# Mutational analysis of a nanobody designed against a MarR family regulator

The target is a MarR family transcriptional regulator from Bacillales, possibly a single domain of it. The site considered here is mostly helical.

Target sequence: MVYQLKLKRIYEPPVREDGKRILVDRLWPRGVKKEQTRLDEWMKEVAPSPELRRWFGHRPDRFEKFRVLYRKELATDPGCRQWVDRICRYLQEDHVTLLYAAKDPIHNHAAVLREWVKNQCLDNP

Starting nanobody sequence: QLQLVESGGGLVQAGGSMRLSCAASRNISGFLMGWHRQAPGKQRELVAKIFEDETHYADSVKGRFTISRDNTKNTVYLQMNSLKVEDTAVYYCAALDFELAEIYWGQGTQVTVSS

The predicted pose of the binder on its target:
């Protein structure tokens, strides 16, 4: 059975097909009440460093350099490895949806993280 | 393209203080600057970093070490207070150029804390 690693804005309604719902932003999203959202885990440790996020500033023209730098953070931070491995284990049991707040559905860190996790899960059976 | 030279290391007694300097070969105002250290037989670890006006410290040095920068002198400093034997390591200055997605390292300076 092939479970999917999905992306979704946290402001969109939860559905059963989301599977395990994991917030991957460093800061709690504005206007989201914890008791009103179905959130299984908040993995702020996998989010980009505050400095990288501040420099990126959601600018599409910086996204390719942001991707390079964020992948370096994911590869070199031992704490990130632990959390990525946890996502891989969840995918053995259900779909996993990475939740994010950013408005740009293409130029955001969750898209980069999804690609990273998919590659890591394939390399670590 | 960017050269970093550390200075200020040496021998110091536990409980003492020491200030490291990192001189950059050009303007660093847009860079993420940091100090890392590597003790014998251990992996290099982040000690402190500074970007614009924001700083971050490893838990092991929080409250004892202070990172600062002087962009007019292209220099970054690490003030180390209440030094412990566990702080013994080679300290490396690092610079991240976000625009080029490149990381530059200095050659390192030895800090030895004796009991």
């Amino acid at each position: 059975m092939v479970y999917q690693l999905k992306l979704k804005r946290i402001y969109e309604p939860p559905v059963r097909e989301d599977g395990k719902r994991i917030l991957v932003d460093r800061l709690w999203p504005r206007g989201v009440k914890k008791e009103q959202t179905r959130l299984d885990e908040w993995m702020k440790e996998v989010a980009p460093s505050p400095e990288l996020r501040r420099w990126f500033g959601h600018r599409p023209d910086r996204f390719e350099k942001f991707r390079v730098l964020y992948r370096k953070e994911l590869a070199t931070d031992p704490g990130c490895r632990q959390w990525v491995d946890r996502i891989c284990r969840y995918l053995q049991e259900d779909h996993v949806t990475l939740l994010y707040a950013a408005k740009d559905p293409i130029h955001n860190h969750a898209a980069v993280l999804r690609e990273w996790v998919k590659n890591q899960c394939l390399d670590n059976p | 393209q960017l050269q970093l030279v550390e200075s200020g290391g040496g021998l110091v007694q536990a409980g003492g203080s020491m200030r490291l300097s990192c001189a950059a070969s050009r303007n660093i105002s847009g860079f993420l600057m940091g100090w890392h250290r590597q003790a014998p037989g251990k992996q290099r670890e982040l000690v402190a970093k500074i970007f614009e006006d924001e700083t971050h410290y490893a838990d092991s040095v929080k409250g004892r070490f202070t990172i600062s920068r002087d962009n007019t002198k292209n220099t970054v400093y690490l003030q180390m207070n209440s030094l412990k034997v566990e702080d013994t390591a080679v300290y490396y200055c690092a610079a991240l150029d976000f625009e080029l997605a490149e990381i530059y390292w200095g050659q390192g300076t030895q800090v030895t804390v004796s009991s």

The site comprises target S49, in a loop, and the helical residues E51, L52, R54, W55, R62, K65, V68, L69 and K72. Numbering is sequential along each chain and follows no antibody scheme. All structures and outcomes are model predictions, untested by experiment.

Each mutant is made from, and compared with, the incumbent, the best design so far. The first incumbent is the starting nanobody, which cannot be placed confidently on the target.

## 1. Positions 32, 51 and 53

With L to M at position 32, F to I at position 51 and D to T at position 53, the predicted interaction weakens. The mutations put a flexible side chain in CDR1 and remove a ring and a charge from CDR2. Neither design has a reliable pose, and the three effects cannot be separated.

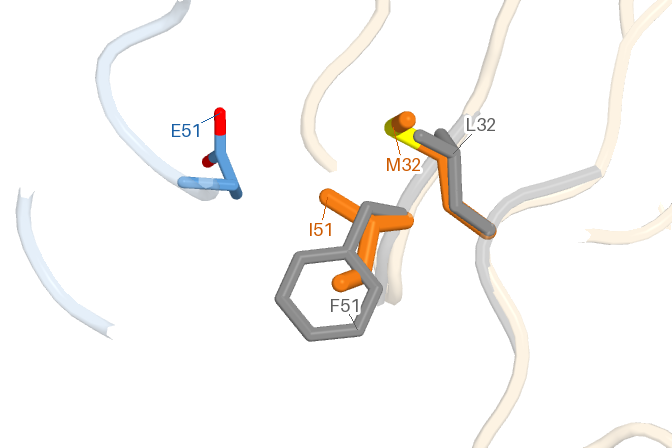
F to I at position 51 and L to M at position 32 near target E51, with the old binder laid onto the new pose (old side chains gray, new orange, target blue). Throughout, dashed lines are the polar contacts of just the one model drawn; the text counts only contacts that most of the models share.

## 2. Position 98

If F to H at position 98 is applied, binding is predicted to go down. Histidine gives this CDR3 position a smaller, more polar ring. Lost hydrophobic surface may be responsible, but the placement is too uncertain to assign contacts.

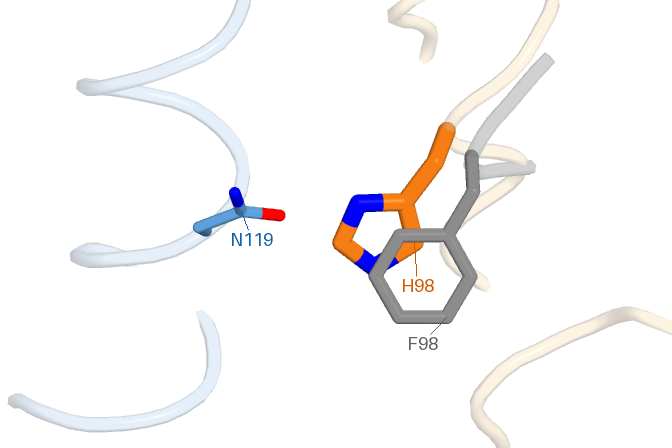
F to H at position 98 with target N119, the old binder overlaid on the new pose.

## 3. Position 98

In a word, the prediction for F to P at position 98 is worse. Proline removes the aromatic ring and constrains the backbone, either of which could disturb CDR3. No dependable pose distinguishes these explanations.

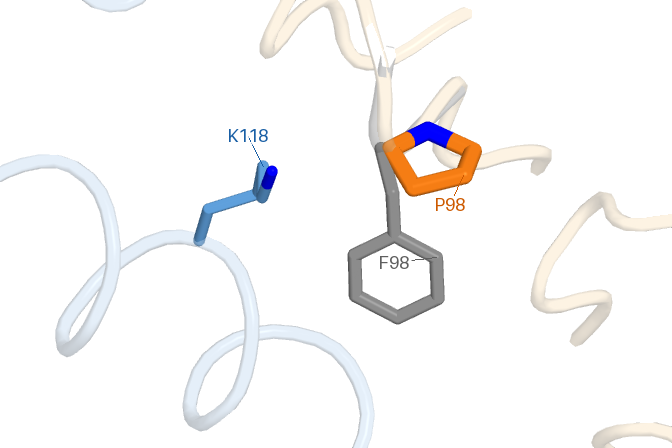
F to P at position 98 with target K118, the old binder overlaid on the new pose.

## 4. Position 49

For K to W at position 49, the direction of predicted binding is downward. A flexible, positively charged CDR2 side chain becomes bulky and neutral. Charge or size could matter, although the binding geometry remains unresolved.

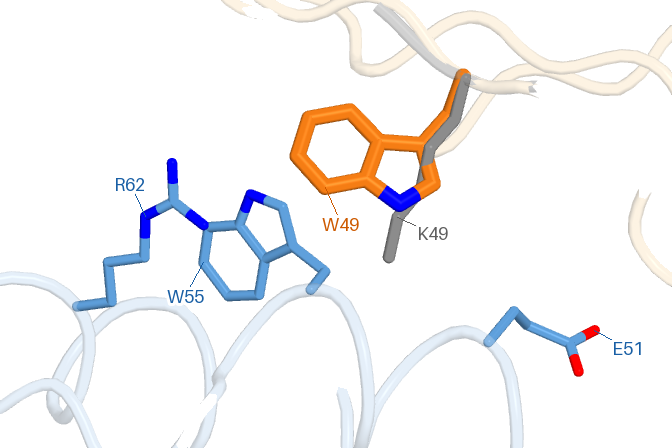
K to W at position 49 with target E51, W55 and R62, the old binder superposed on the new pose.

## 5. Position 101

In the mutant with A to Y at position 101, the modelled interaction is weakened. Tyrosine may be too large for this part of CDR3, an inference that no trustworthy contacts are available to check.

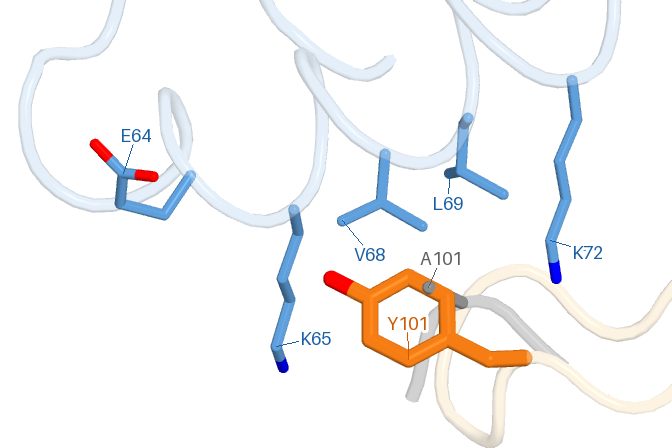
A to Y at position 101 with target E64, K65, V68, L69 and K72.

## 6. Positions 32, 54 and 98

If L to R at position 32, E to Q at position 54 and F to V at position 98 are combined, expected binding falls. The binder becomes more positive and loses hydrophobic surface in CDR1 and CDR3. Its orientation is still uncertain, and no single mutation can be blamed.

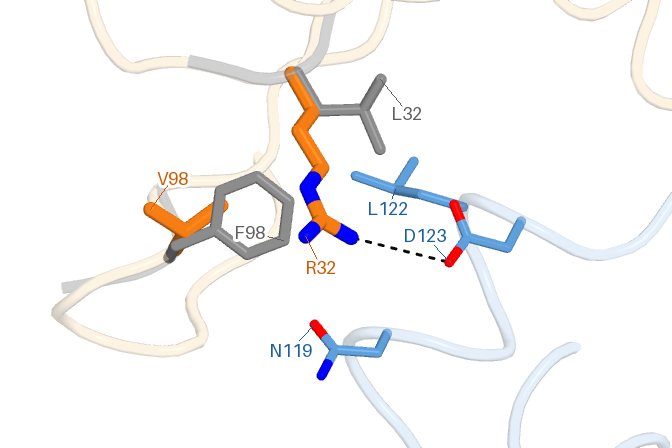
F to V at position 98 and L to R at position 32 with target N119, L122 and D123, the old binder superposed on the new pose.

## 7. Position 98

The computed verdict on F to Y at position 98 is worse. Tyrosine adds only a hydroxyl group. Although the pose is unsettled, this result and those for histidine and proline suggest a preference for a wholly nonpolar aromatic side chain.

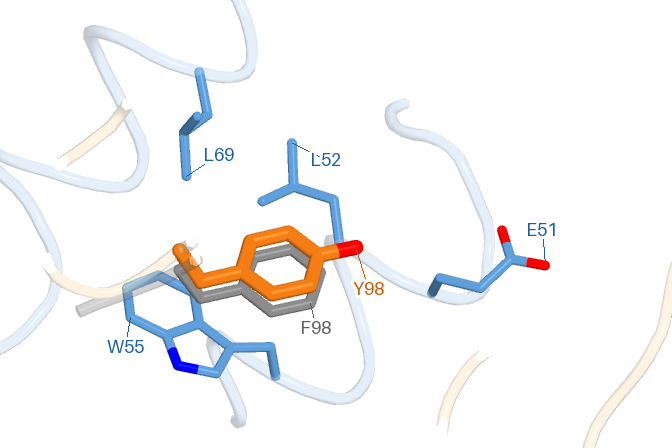
F to Y at position 98 with target E51, L52, W55 and L69.

## 8. Position 99

For E to A at position 99, predicted binding moves downward. CDR3 loses a carboxylate that could complement the site's basic residues, though neither design is placed firmly enough to identify a partner.

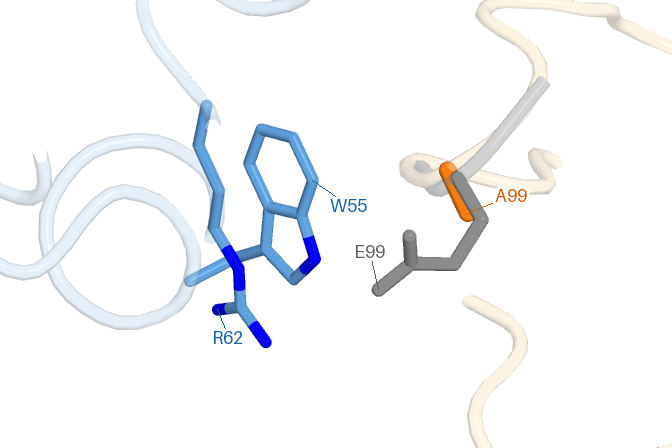
E to A at position 99 with target W55 and R62.

## 9. Position 103

With I to E at position 103, the predicted interaction is strengthened, and this mutant becomes the incumbent. The binder now adopts a defined pose, yet its E103, in CDR3, makes no persistent target contact. Added negative charge may suit this basic surface, but direct contacts do not explain the gain.

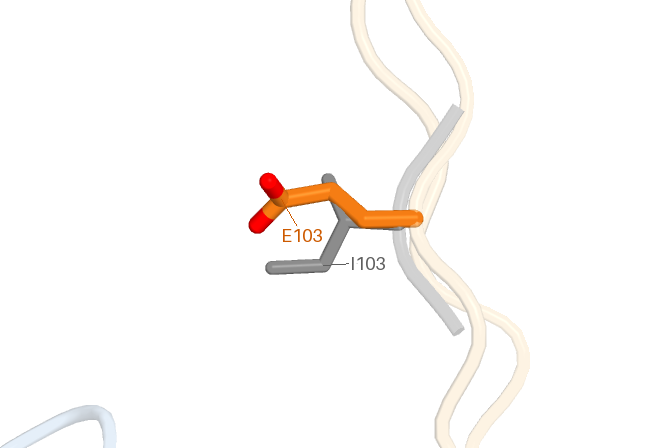
I to E at position 103, with no target residue close enough to draw.

## 10. Position 29

If S to A at position 29 is applied, binding is expected to stay about level. Neither side chain engages the target steadily from this CDR1 position, so the hydroxyl appears dispensable. The incumbent is retained, with S29.

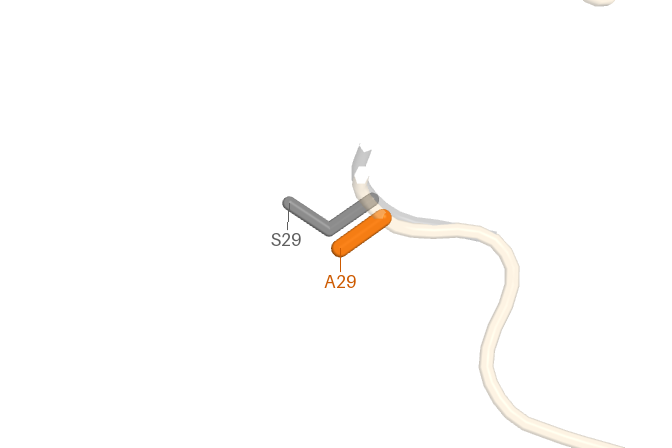
S to A at position 29, with no target residue within drawing distance.

## 11. Positions 52, 98 and 100

Taken together, E to A at position 52, F to L at position 98 and L to F at position 100 are predicted to be far worse. In the incumbent, binder E52 forms a salt bridge with target R54, binder F98 rests against target E51, L52, W55 and L69, and binder L100 grazes target K65. The mutant loses its defined pose. Removing both a charge pair and a well-surrounded ring plausibly contributes, but neither is isolated.

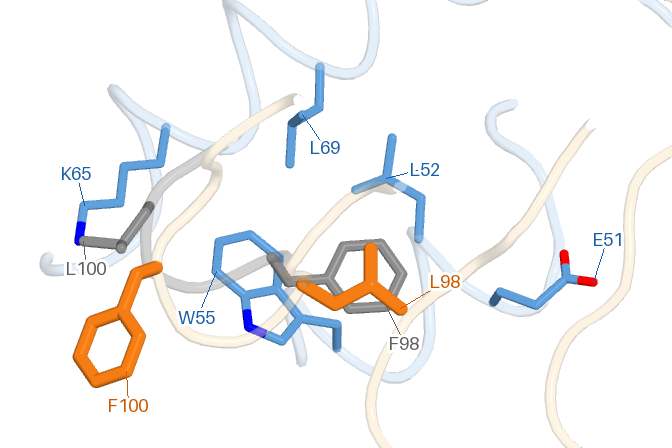
F to L at position 98 and L to F at position 100 with target E51, L52, W55, K65 and L69.

## 12. Positions 96, 98 and 100

For L to M at position 96, F to S at position 98 and L to Y at position 100, the predicted direction is steeply downward. Binder L96 and F98 both lie against target L69 in the incumbent, whereas the mutant cannot be placed reliably. Small, polar serine seems a poor cover for this hydrophobic patch, although the other mutations may share responsibility.

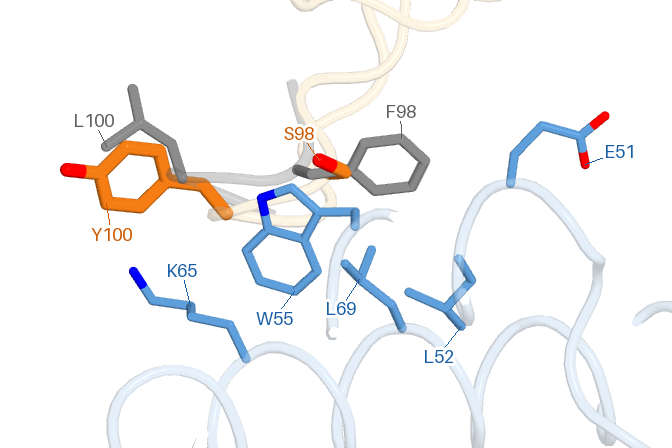
F to S at position 98 and L to Y at position 100, laid onto the incumbent's pose, with target E51, L52, W55, K65 and L69.

## 13. Positions 32, 52 and 54

With L to V at position 32, E to D at position 52 and E to R at position 54, the modelled interaction is greatly weakened. In the incumbent, binder L32 touches target E51, and binder E52 and E54 both form salt bridges with target R54. The mutant shortens two side chains, reverses a charge and has no settled pose. The shorter residues may fail to reach their partners.

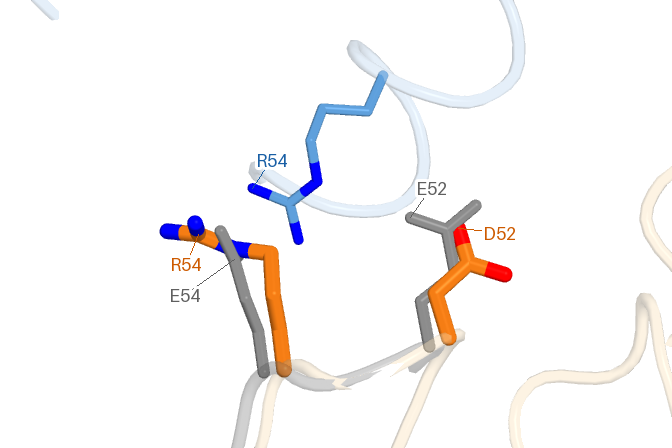
E to R at position 54 and E to D at position 52 with target R54.

## 14. Position 54

If E to R at position 54 is applied alone, predicted binding goes up, and the mutation joins E103 in the incumbent. Binder E54 lies against target R54 and pairs with its charge; the new arginine keeps the packing but brings two positive charges together. Arginines can stack, yet these contacts do not readily explain the gain. The loss in mutant 13 therefore probably involves its other mutations, alone or in combination with this one.

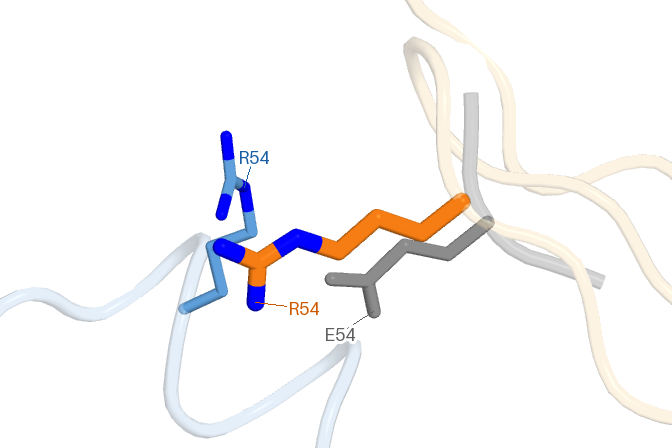
E to R at binder position 54 beside target R54.

## 15. Positions 96, 98 and 103

In brief, the prediction for L to Y at position 96, F to R at position 98 and E to D at position 103 is far worse. In the present incumbent, binder E103 forms a salt bridge with target K72, while binder L96 and F98 still cover target L69. No credible pose survives the mutations. A charge on the hydrophobic patch, extra bulk beside it and a shorter acid could each contribute.

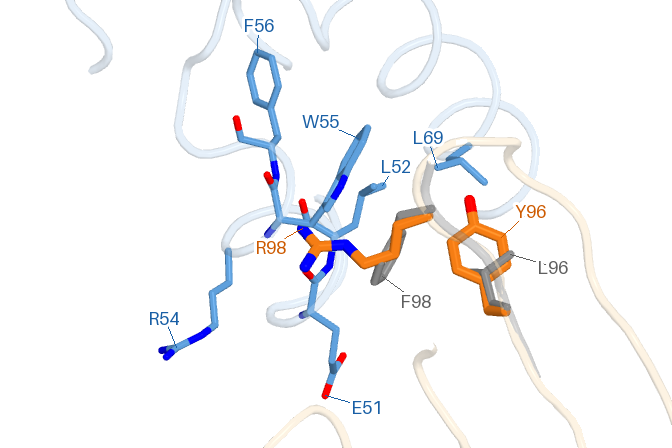
F to R at position 98 and L to Y at position 96, laid onto the incumbent's pose, with target E51, L52, R54, W55, F56 and L69.

## 16. Positions 28, 100 and 101

For I to V at position 28, L to R at position 100 and A to V at position 101, predicted binding moves upward, and all three are carried forward. Binder residue 28 has no lasting target contact before or after, and R100 gives up leucine's marginal touch on target K65. Binder A101 contacts only target L69, whereas V101 also reaches target K65 and V68. This broader packing is a plausible source of the gain, although it is not examined alone.

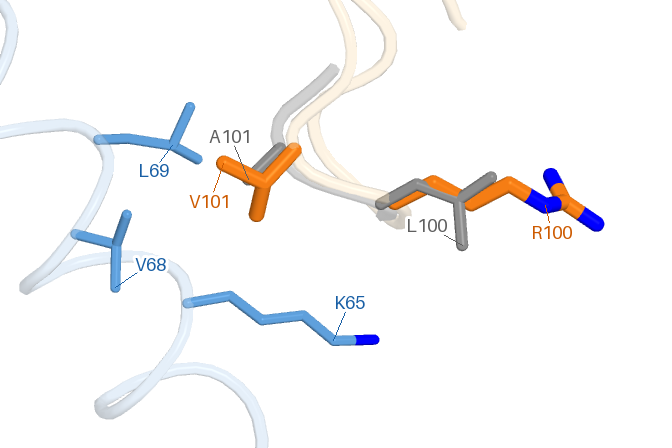
A to V at position 101 and L to R at position 100 with target K65, V68 and L69.

## 17. Position 54

In the mutant with R to E at position 54, the predicted interaction is weakened, so the incumbent keeps arginine. Glutamate restores the salt bridge with target R54 and still lies against it. The result agrees with mutant 14, and the contacts again leave the preference unexplained.

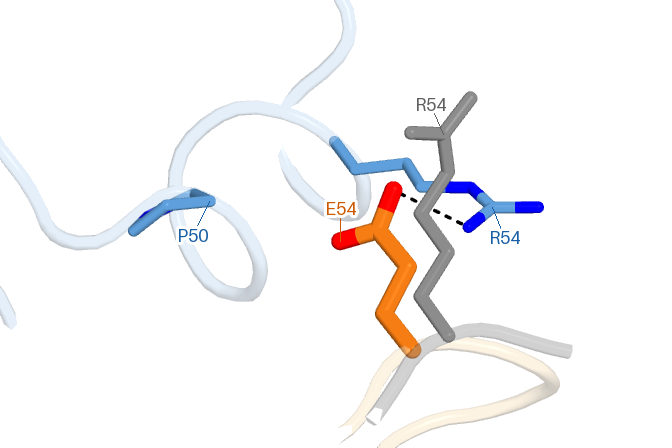
R to E at binder position 54 with target P50 and R54.

## The final design and the target's preferences

Mutant 16 is the best design overall, differing from the start by V28, R54, R100, V101 and E103. It is predicted to be far better than the starting nanobody, and its interface is modelled with moderate confidence.

Final sequence: QLQLVESGGGLVQAGGSMRLSCAASRNVSGFLMGWHRQAPGKQRELVAKIFEDRTHYADSVKGRFTISRDNTKNTVYLQMNSLKVEDTAVYYCAALDFERVEEYWGQGTQVTVSS

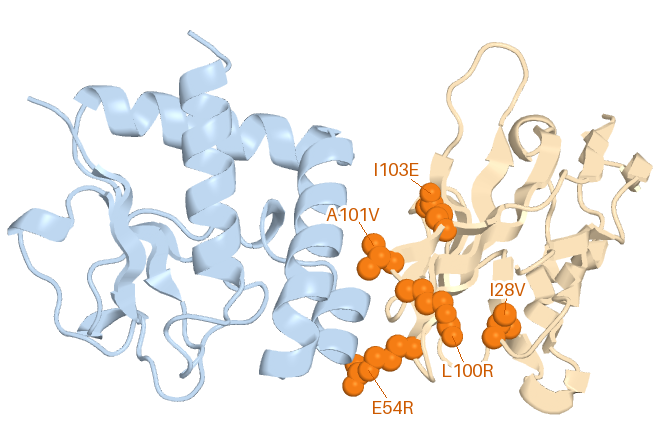
The final complex, with the target pale blue, the binder pale orange and side chains that differ from the start as orange spheres.

The predictions favor a hydrophobic center supplied by CDR3. Binder F98 covers target E51, L52, W55 and L69, supported by leucine at position 96 and a compact nonpolar residue at position 101, where valine spans target K65, V68 and L69.

Around this center they mostly favor complementary charges. Binder E99 forms a salt bridge with target R62, a hydrogen bond with target W55 and a backbone hydrogen bond with target K65. Binder E103 pairs with target K72, binder E52 and D53 with target R54, and binder K49 with target E51. Binder L32 and F51 add packing against target E51, the latter also reaching target R54 and W55. Binder position 54 is the exception, preferring arginine to glutamate despite the neighboring positive charge.

The predictions argue against replacing binder F98, even with tyrosine, removing the acid at position 99, or placing large aromatics at positions 49 and 101. Changes at binder positions 32, 51, 52, 53 and 96, and aspartate at 103, also warrant caution, although they appear only in combined mutants.